# Editing a nanobody against a NifU family protein

The target was a NifU family protein from Bacteria candidate phyla.

Target sequence: MATQAALDHALDELRPGFQADGFEIHVASIEAGDVVVVRIQHRPDACEECLIPDDMLTAMLETVMRRVAPEVAAVALEHETIDG

Starting nanobody, numbered sequentially along its chain: QVQLVESGGGLVQAGGSLRLSCAASGSDFDIIFAGWYRQAPGKQRELVAAILVSGPTYYADSVKGRFTLSRDNAKNTVYLQMNSLKPEDTAVYYCNVFYRGMYWGQGTQVTVSS

The two are predicted to dock like this:
């Protein structure tokens, strides 16, 4: 399995777009069974209606992660609200 | 650099139809995600429809059954067929694609008169 840092760097292509809409994204952990946990942090001013539904976001992230680490079995999303 | 060219907007009477097109530059461009967003005056931008290369599609509740998103991979083009248009569909419609980054079109005006 690629390192957590390498998987997080795979998100660099997506990160600016999410940030522009008020979301921070990062790889939070790598769990048993090659499941990559991605955390989506919602800023107070986030464009909530801009965010694609979780099942589509999960599928997109799996495609992106597998470009770096083909062994990734799944992406799991964790949402949290953060203050500015 | 990726550029998106949106077309197909305009003025239409309620109940009418329009077909929006979004063509991505480059013949070897492999789109992972494509979506249509809209923004009405004084409102926040919202996702209307989206499609992933892996298959899943999404439609906002307000457009389900009326709008159909499709893609032509050979032309790197995404289409939004809008039927049974209502005045509340009036907005600037933006194409959004993900490839090696997120890219936005300049927007195309759709105006639905009663």
């Amino acid at each position: 399995m690629a390192t957590q840092a390498a998987l997080d760097h795979a998100l660099d292509e997506l990160r600016p777009g999410f940030q522009a809409d008020g979301f921070e994204i990062h790889v939070a952990s790598i769990e048993a069974g090659d499941v990559v946990v991605v955390r989506i942090q919602h800023r107070p001013d986030a464009c909530e209606e801009c965010l694609i539904p979780d099942d589509m976001l999960t599928a997109m992230l799996e495609t992106v992660m597998r470009r770096v680490a083909p062994e990734v079995a799944a992406v799991a999303l964790e949402h949290e609200t953060i203050d500015g | 650099q990726v550029q998106l060219v949106e077309s197909g907007g305009g003025l239409v009477q309620a109940g009418g139809s329009l077909r929006l097109s979004c063509a991505a530059s480059g013949s070897d461009f492999d789109i992972i995600f494509a979506g249509w967003y809209r923004q009405a005056p004084g409102k926040q931008r919202e996702l209307v429809a989206a499609i992933l290369v892996s298959g899943p599609t999404y439609y906002a509740d307000s457009v389900k059954g009326r709008f159909t998103l499709s893609r032509d991979n050979a032309k790197n083009t995404v289409y939004l067929q809008m039927n049974s248009l209502k005045p509340e569909d009036t907005a600037v419609y933006y194409c959004n694609v993900f490839y090696r980054g997120m890219y936005w079109g300049q927007g195309t005006q759709v105006t639905v008169s009663s």

All structures and binding outcomes described here were computed by a predictive model, not measured.

## p.Pro56Ala/p.Thr57Ser/p.Tyr58Leu/p.Tyr99Ile

This variant was predicted to impair binding relative to the starting design, which remained the baseline. The binder's CDR2 residue Tyr58 had rested against target Pro53 and Met56, while the other edited residues only grazed the target. The model could not place the variant reliably, so no single edit could be blamed.

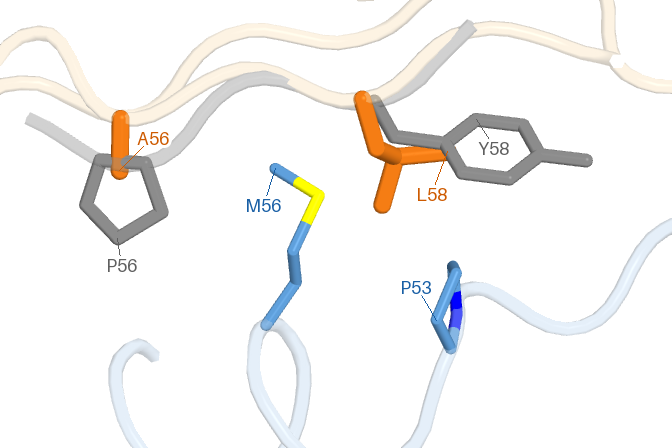
The p.Tyr58Leu and p.Pro56Ala edits laid onto the earlier pose near target Pro53 and Met56, with old side chains gray, new ones orange and target residues blue. The close-ups each come from a single predicted structure, whose polar contacts are dashed; the text follows the consensus of the predictions, so the two can differ.

## p.Tyr58His

Predicted affinity increased, and His58 was carried into the baseline. The smaller CDR2 ring still lay against target Pro53 but no longer reached Met56, and binder Leu52 lost touch with target Ala59. These lost contacts did not explain the improvement.

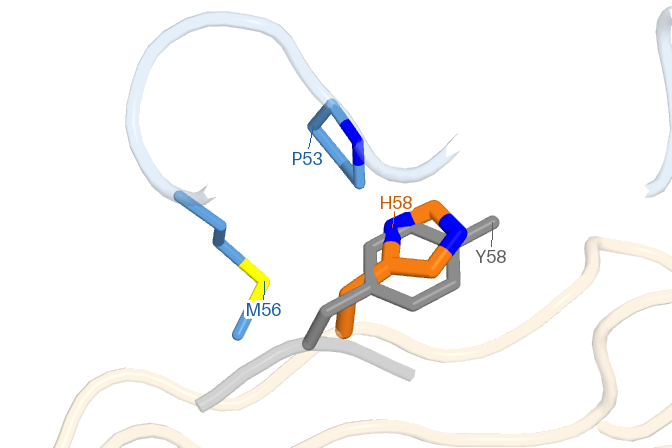
The p.Tyr58His edit beside target Pro53 and Met56.

## p.Phe33Asp/p.Ile51Val/p.Leu52Val/p.Phe98Ile

The model made this variant much less likely to bind and found no dependable pose, so it was dropped. Binder Phe33 in CDR1 had covered target Ile52 and Met60, binder Leu52 had met target Met56, and Phe98 in CDR3 had reached target Leu14, Met60 and Val64. Shrinking these side chains and putting a charge against a hydrophobic surface could each have been costly.

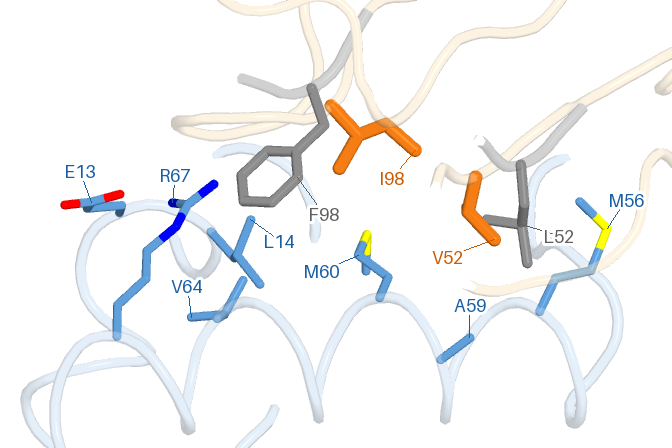
The p.Phe98Ile and p.Leu52Val edits with target Glu13, Leu14, Met56, Met60 and Val64.

## p.Met102Phe

This CDR3 edit gave a large predicted gain and joined the baseline. Methionine had contacted only target Leu14, whereas phenylalanine also reached Phe18, Ile52 and Met60. Elsewhere, binder Phe98 gained contact with target Glu13, and binder Leu47 left target Ile52. The broad, rigid ring probably filled a hydrophobic pocket between the target's helices and its Ile52 loop.

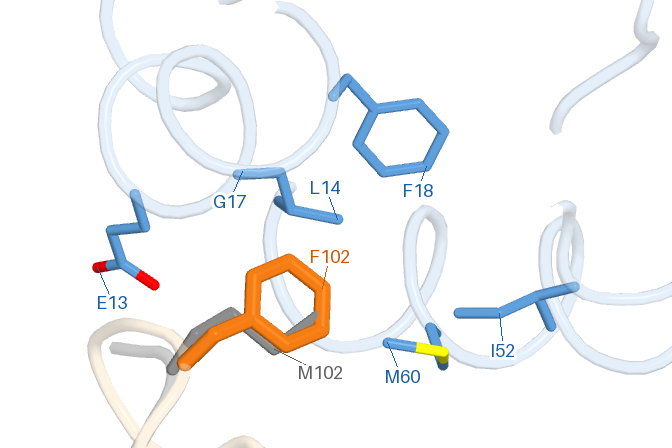
The p.Met102Phe edit among target Leu14, Phe18, Ile52 and Met60.

## p.Phe33Ile

The edit was predicted to be deleterious, and Phe33 stayed. Isoleucine kept the contact with target Ile52 but fell short of Met60, and binder Phe102 lost its own contact with Ile52. A new hydrogen bond from binder Tyr37 to the backbone of target Cys50 did not compensate. Hydrophobicity alone seemed insufficient here without the reach of a ring.

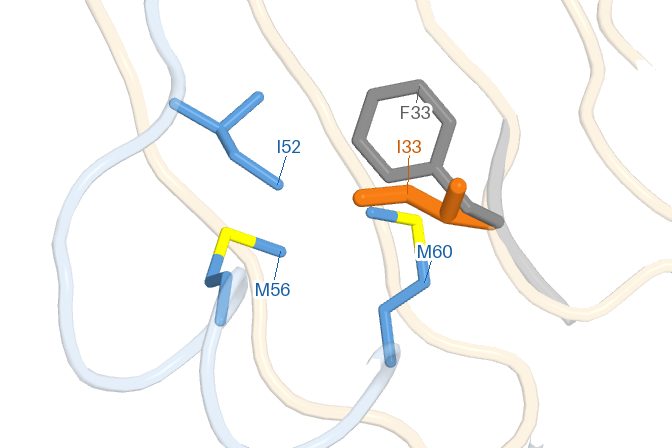
The p.Phe33Ile edit near target Ile52, Met56 and Met60.

## p.Pro56Leu

Predicted affinity was essentially unchanged, as was the baseline. The binder's proline had only brushed target Met56, while leucine lay against both Asp55 and Met56. Added contact at this CDR2 position evidently counted for little.

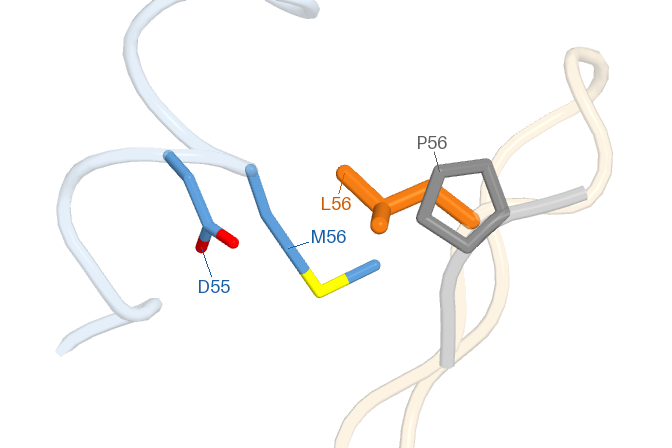
The p.Pro56Leu edit beside target Asp55 and Met56.

## p.Ile32Leu/p.Phe33Tyr/p.Val53Asp/p.Pro56Leu

Together these edits were predicted to improve binding, and all four entered the baseline. In CDR1, Leu32 kept the contacts with target Met60 and Thr63, and Tyr33 those with target Ile52 and Met60. Binder residue 53 had no lasting contact before or after. Leu56 again reached target Asp55 and Met56, but that had been neutral alone. The contacts did not reveal which edit helped.

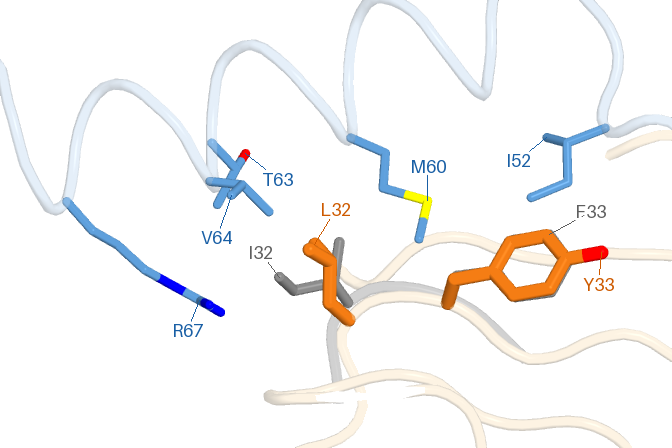
The p.Ile32Leu and p.Phe33Tyr edits facing target Ile52, Met60 and Thr63.

## p.Ala50Tyr

Predicted affinity decreased sharply, so Ala50 was retained. This small CDR2 residue had sat against target Met56. Tyrosine also reached Ala59, but the binder shifted: its Tyr37 and Leu47 moved onto target Met56, while its Leu32, Tyr37 and Gln44 lost target Thr63, Cys50 and Cys47, respectively. The ring probably could not fit without displacing the rest of the interface.

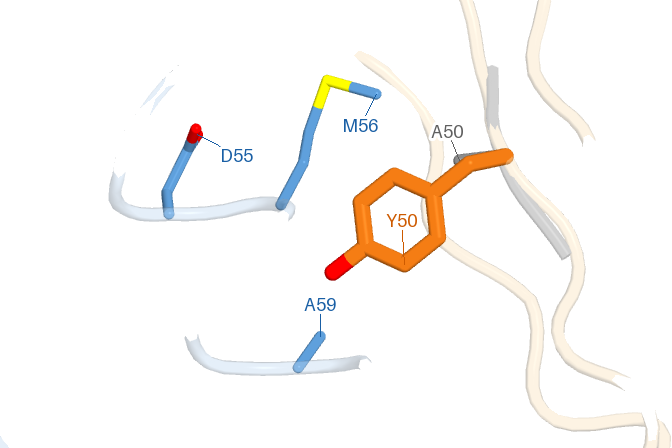
The p.Ala50Tyr edit near target Asp55, Met56 and Ala59, with the old binder laid onto the new pose.

## p.Leu32Pro

Proline made the nanobody less likely to bind, by the model, and was not kept. Leucine's contacts with target Met60 and Thr63 gave way to a faint touch on Arg67, and binder Tyr99 lost its backbone hydrogen bond to that arginine. Proline probably lacked the reach to cover this helix and may also have constrained CDR1.

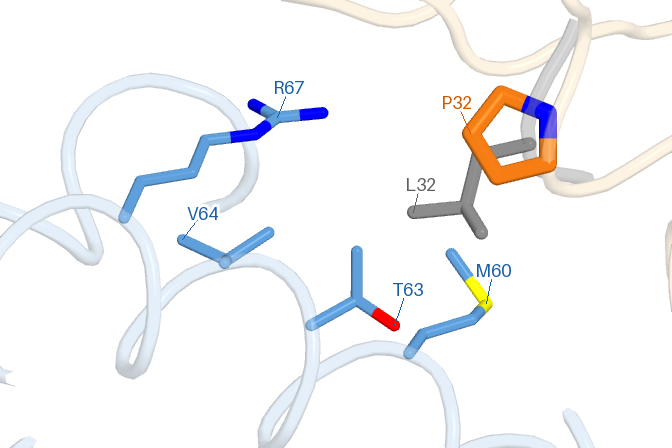
The p.Leu32Pro edit near target Met60, Thr63, Val64 and Arg67.

## p.Leu56Gly

This edit was predicted to be neutral, and the baseline kept Leu56. Glycine gave up target Asp55 and only skimmed Met56. With proline, leucine and glycine all faring similarly, the side chain at binder position 56 appeared to matter little.

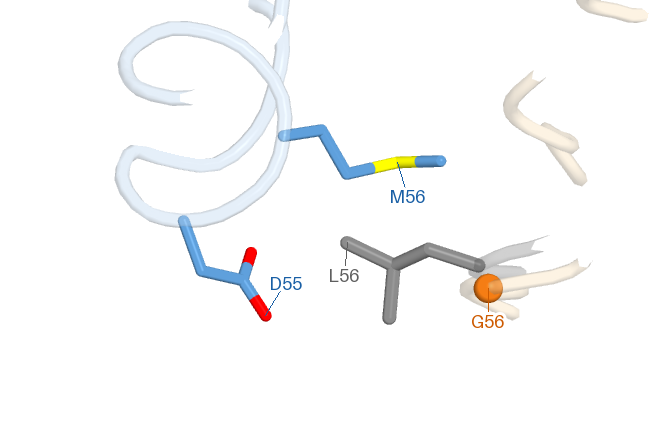
The p.Leu56Gly edit beside target Asp55 and Met56.

## p.Phe98Val

The result was a predicted loss, leaving Phe98 in place. Its ring had spanned target Glu13, Leu14, Met60 and Val64, whereas valine reached only Met60. Binder Phe102 also exchanged its contact with target Met60 for one with Gly17. A short branched side chain seemed unable to bridge these target helices.

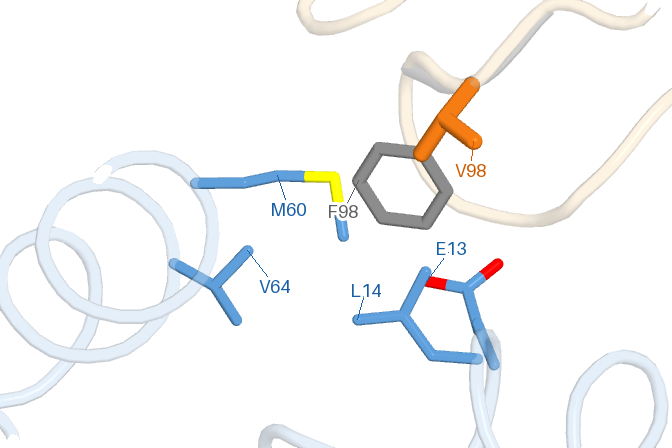
The p.Phe98Val edit among target Glu13, Leu14, Met60 and Val64.

## p.Tyr99Leu

Predicted binding stayed about the same, and the variant was not adopted. Tyr99 in CDR3 had made a backbone hydrogen bond to target Arg67, while leucine made only glancing contact with Glu13 and Arg67. Neither the ring nor that bond appeared essential.

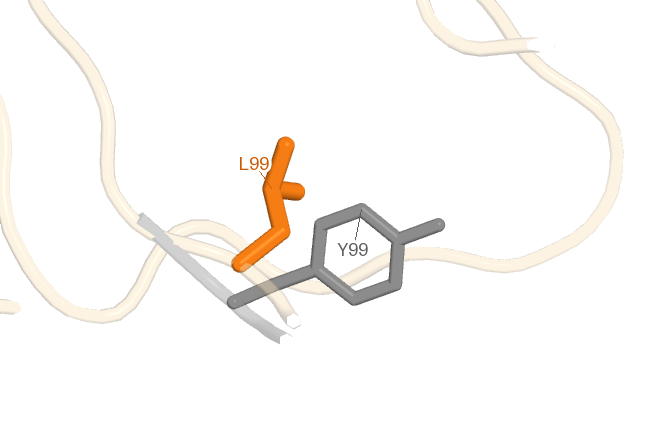
The p.Tyr99Leu edit, with no target residue close enough to be drawn.

## p.Phe102Ile

Isoleucine was predicted to impair binding severely, and the baseline stood. It retained target Leu14 but lost Phe18, Ile52 and Met60. Binder Tyr99 also lost its hydrogen bond to target Arg67, while binder Tyr37 gained one to the backbone of target Cys50. The shorter, branched side chain probably left much of the pocket empty.

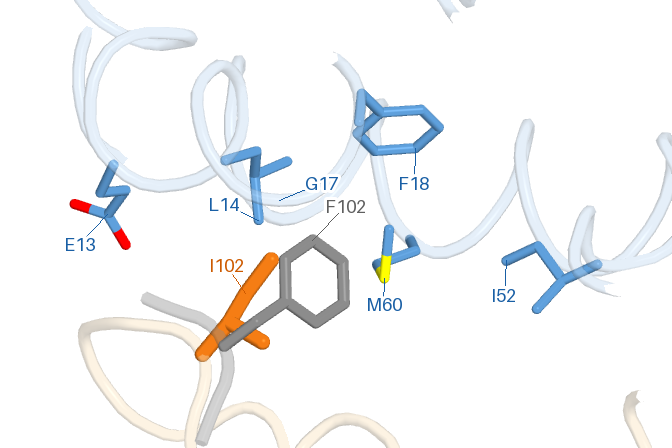
The p.Phe102Ile edit among target Leu14, Phe18, Ile52 and Met60.

## p.Tyr33Trp/p.Leu52Tyr/p.Thr57Tyr/p.Arg100Ser

This combination produced a large predicted loss and was discarded. Binder Trp33 added contact with target Met56. Binder Tyr52 extended from Met56 to target Ala59 and Met60, and hydrogen-bonded to Thr63 and the Ala59 backbone. Position 57 remained marginal. However, Ser100 in CDR3 loosened the contact with target Glu13, and binder Leu32 and Leu56 lost target Met60 and Asp55, respectively. Crowding by the larger rings was one possible cause, though the edits were not separated.

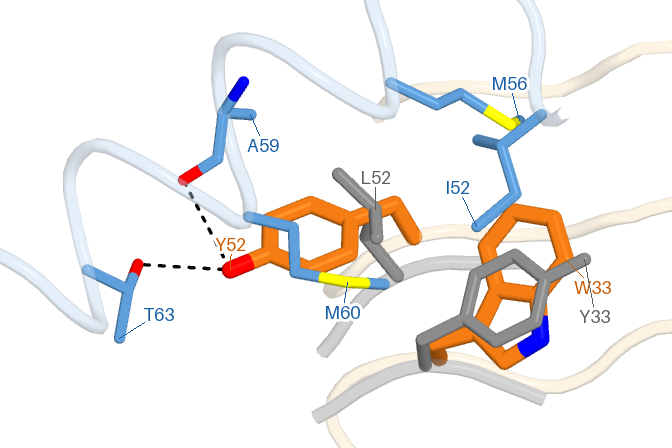
The p.Leu52Tyr and p.Tyr33Trp edits against target Ile52, Met56, Ala59, Met60 and Thr63.

## p.Leu32Ile/p.Leu52Asp/p.Thr57Ser/p.Arg100Pro

Predicted affinity fell steeply, and none of these edits was kept. Binder Ile32 only grazed target Met60, Thr63 and Arg67, Ser57 had no lasting contact, and Pro100 met target Arg67 instead of Glu13. Binder Asp52 placed a charge against the hydrophobic target Met56. Binder Tyr33 and Phe98 also lost target Met60 and Glu13, respectively. Either the misplaced charge or the looser packing could have contributed.

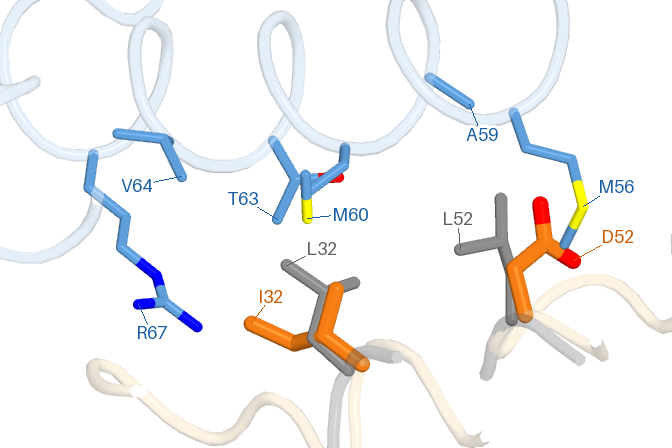
The p.Leu32Ile and p.Leu52Asp edits near target Met56, Met60, Thr63 and Arg67.

## p.Leu32Lys/p.Thr57Ser/p.Phe98Tyr/p.Phe102Pro

By the model, this variant was far less likely to bind, so it was set aside. It adopted a different pose, in which binder Lys32 formed a salt bridge with target Asp21, Tyr98 lay against target Glu49 and Cys50, and Pro102 merely brushed Glu49. Ser57 lightly touched target Met60 and Thr63. Positions 32, 98 and 102 had all left the hydrophobic surface around target Leu14 and Met60, and the new contacts apparently could not replace it.

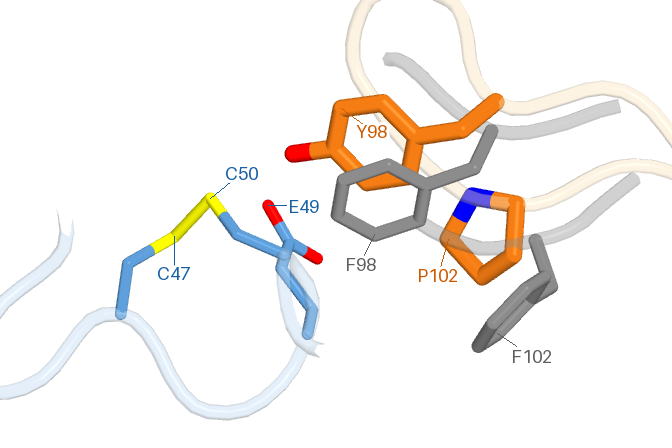
The p.Phe98Tyr and p.Phe102Pro edits near target Cys47, Glu49 and Cys50, with the old binder laid onto the new pose.

## p.Ala50Gln

Glutamine was predicted to be strongly deleterious, and alanine again stayed. Where alanine had fitted against target Met56, the variant yielded no reliable pose to inspect. Since both an aromatic ring and a flexible polar side chain fared badly, limited space was the simplest inference.

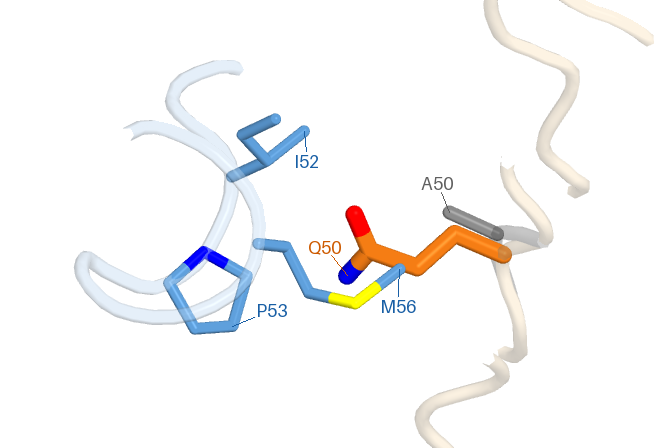
The p.Ala50Gln edit near target Ile52, Pro53 and Met56.

## p.Phe102Met

Restoring methionine decreased predicted affinity, so Phe102 remained. Contact shrank to target Leu14 alone, without Phe18, Ile52 or Met60. The reversal supported the view that the ring's coverage of this pocket mattered, even after the other edits had accumulated.

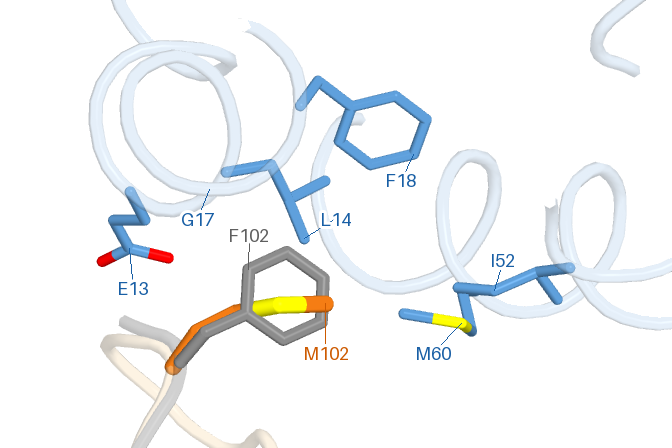
The p.Phe102Met edit among target Leu14, Phe18, Ile52 and Met60.

## The final design

The best design overall carried p.Ile32Leu/p.Phe33Tyr/p.Val53Asp/p.Pro56Leu/p.Tyr58His/p.Met102Phe. It was predicted to bind far better than the starting nanobody, with a confidently modelled interface.

Final sequence: QVQLVESGGGLVQAGGSLRLSCAASGSDFDILYAGWYRQAPGKQRELVAAILDSGLTHYADSVKGRFTLSRDNAKNTVYLQMNSLKPEDTAVYYCNVFYRGFYWGQGTQVTVSS

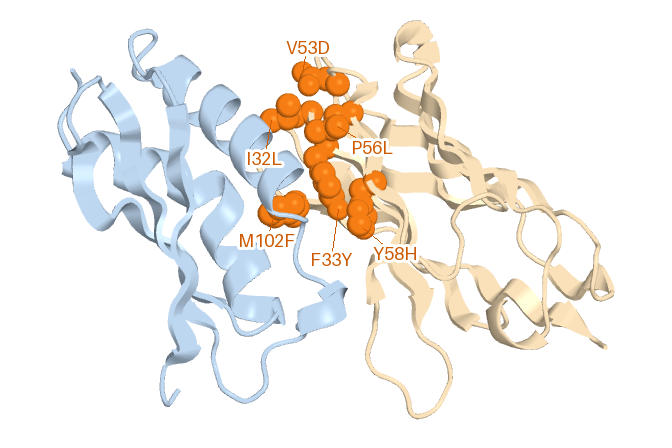
The whole final complex, with the target pale blue, the binder pale orange and side chains that differ from the start as orange spheres.

## What this target wants from a binder

The predictions favored aromatic coverage of the target's hydrophobic surface around Leu14, Phe18, Ile52, Met60 and Val64. Binder Phe102 had the clearest support, outperforming both methionine and isoleucine. Phe98 bridged neighboring helices, and phenylalanine or tyrosine at binder position 33 spanned target Ile52 and Met60.

Around this core, the model favored Leu32 over proline against target Met60 and Thr63, a small alanine at binder position 50 against target Met56, and His58 over tyrosine beside target Pro53. Binder Leu52 was changed only in combinations, none beneficial, while positions 56 and 99 tolerated the single edits tried. The framework supplied a salt bridge from Arg45 to target Asp21 and a backbone hydrogen bond from Leu47 to target Glu49, but neither residue was edited.

The predictions argued against replacing the binder's rings at 33, 98 and 102 with aliphatic side chains, enlarging position 50, or putting proline at 32. Charges facing the hydrophobic surface also looked unfavorable, although they were tried only alongside other edits. Extra contacts alone did not ensure a predicted gain, and the model preferred filling the pocket while preserving the surrounding fit.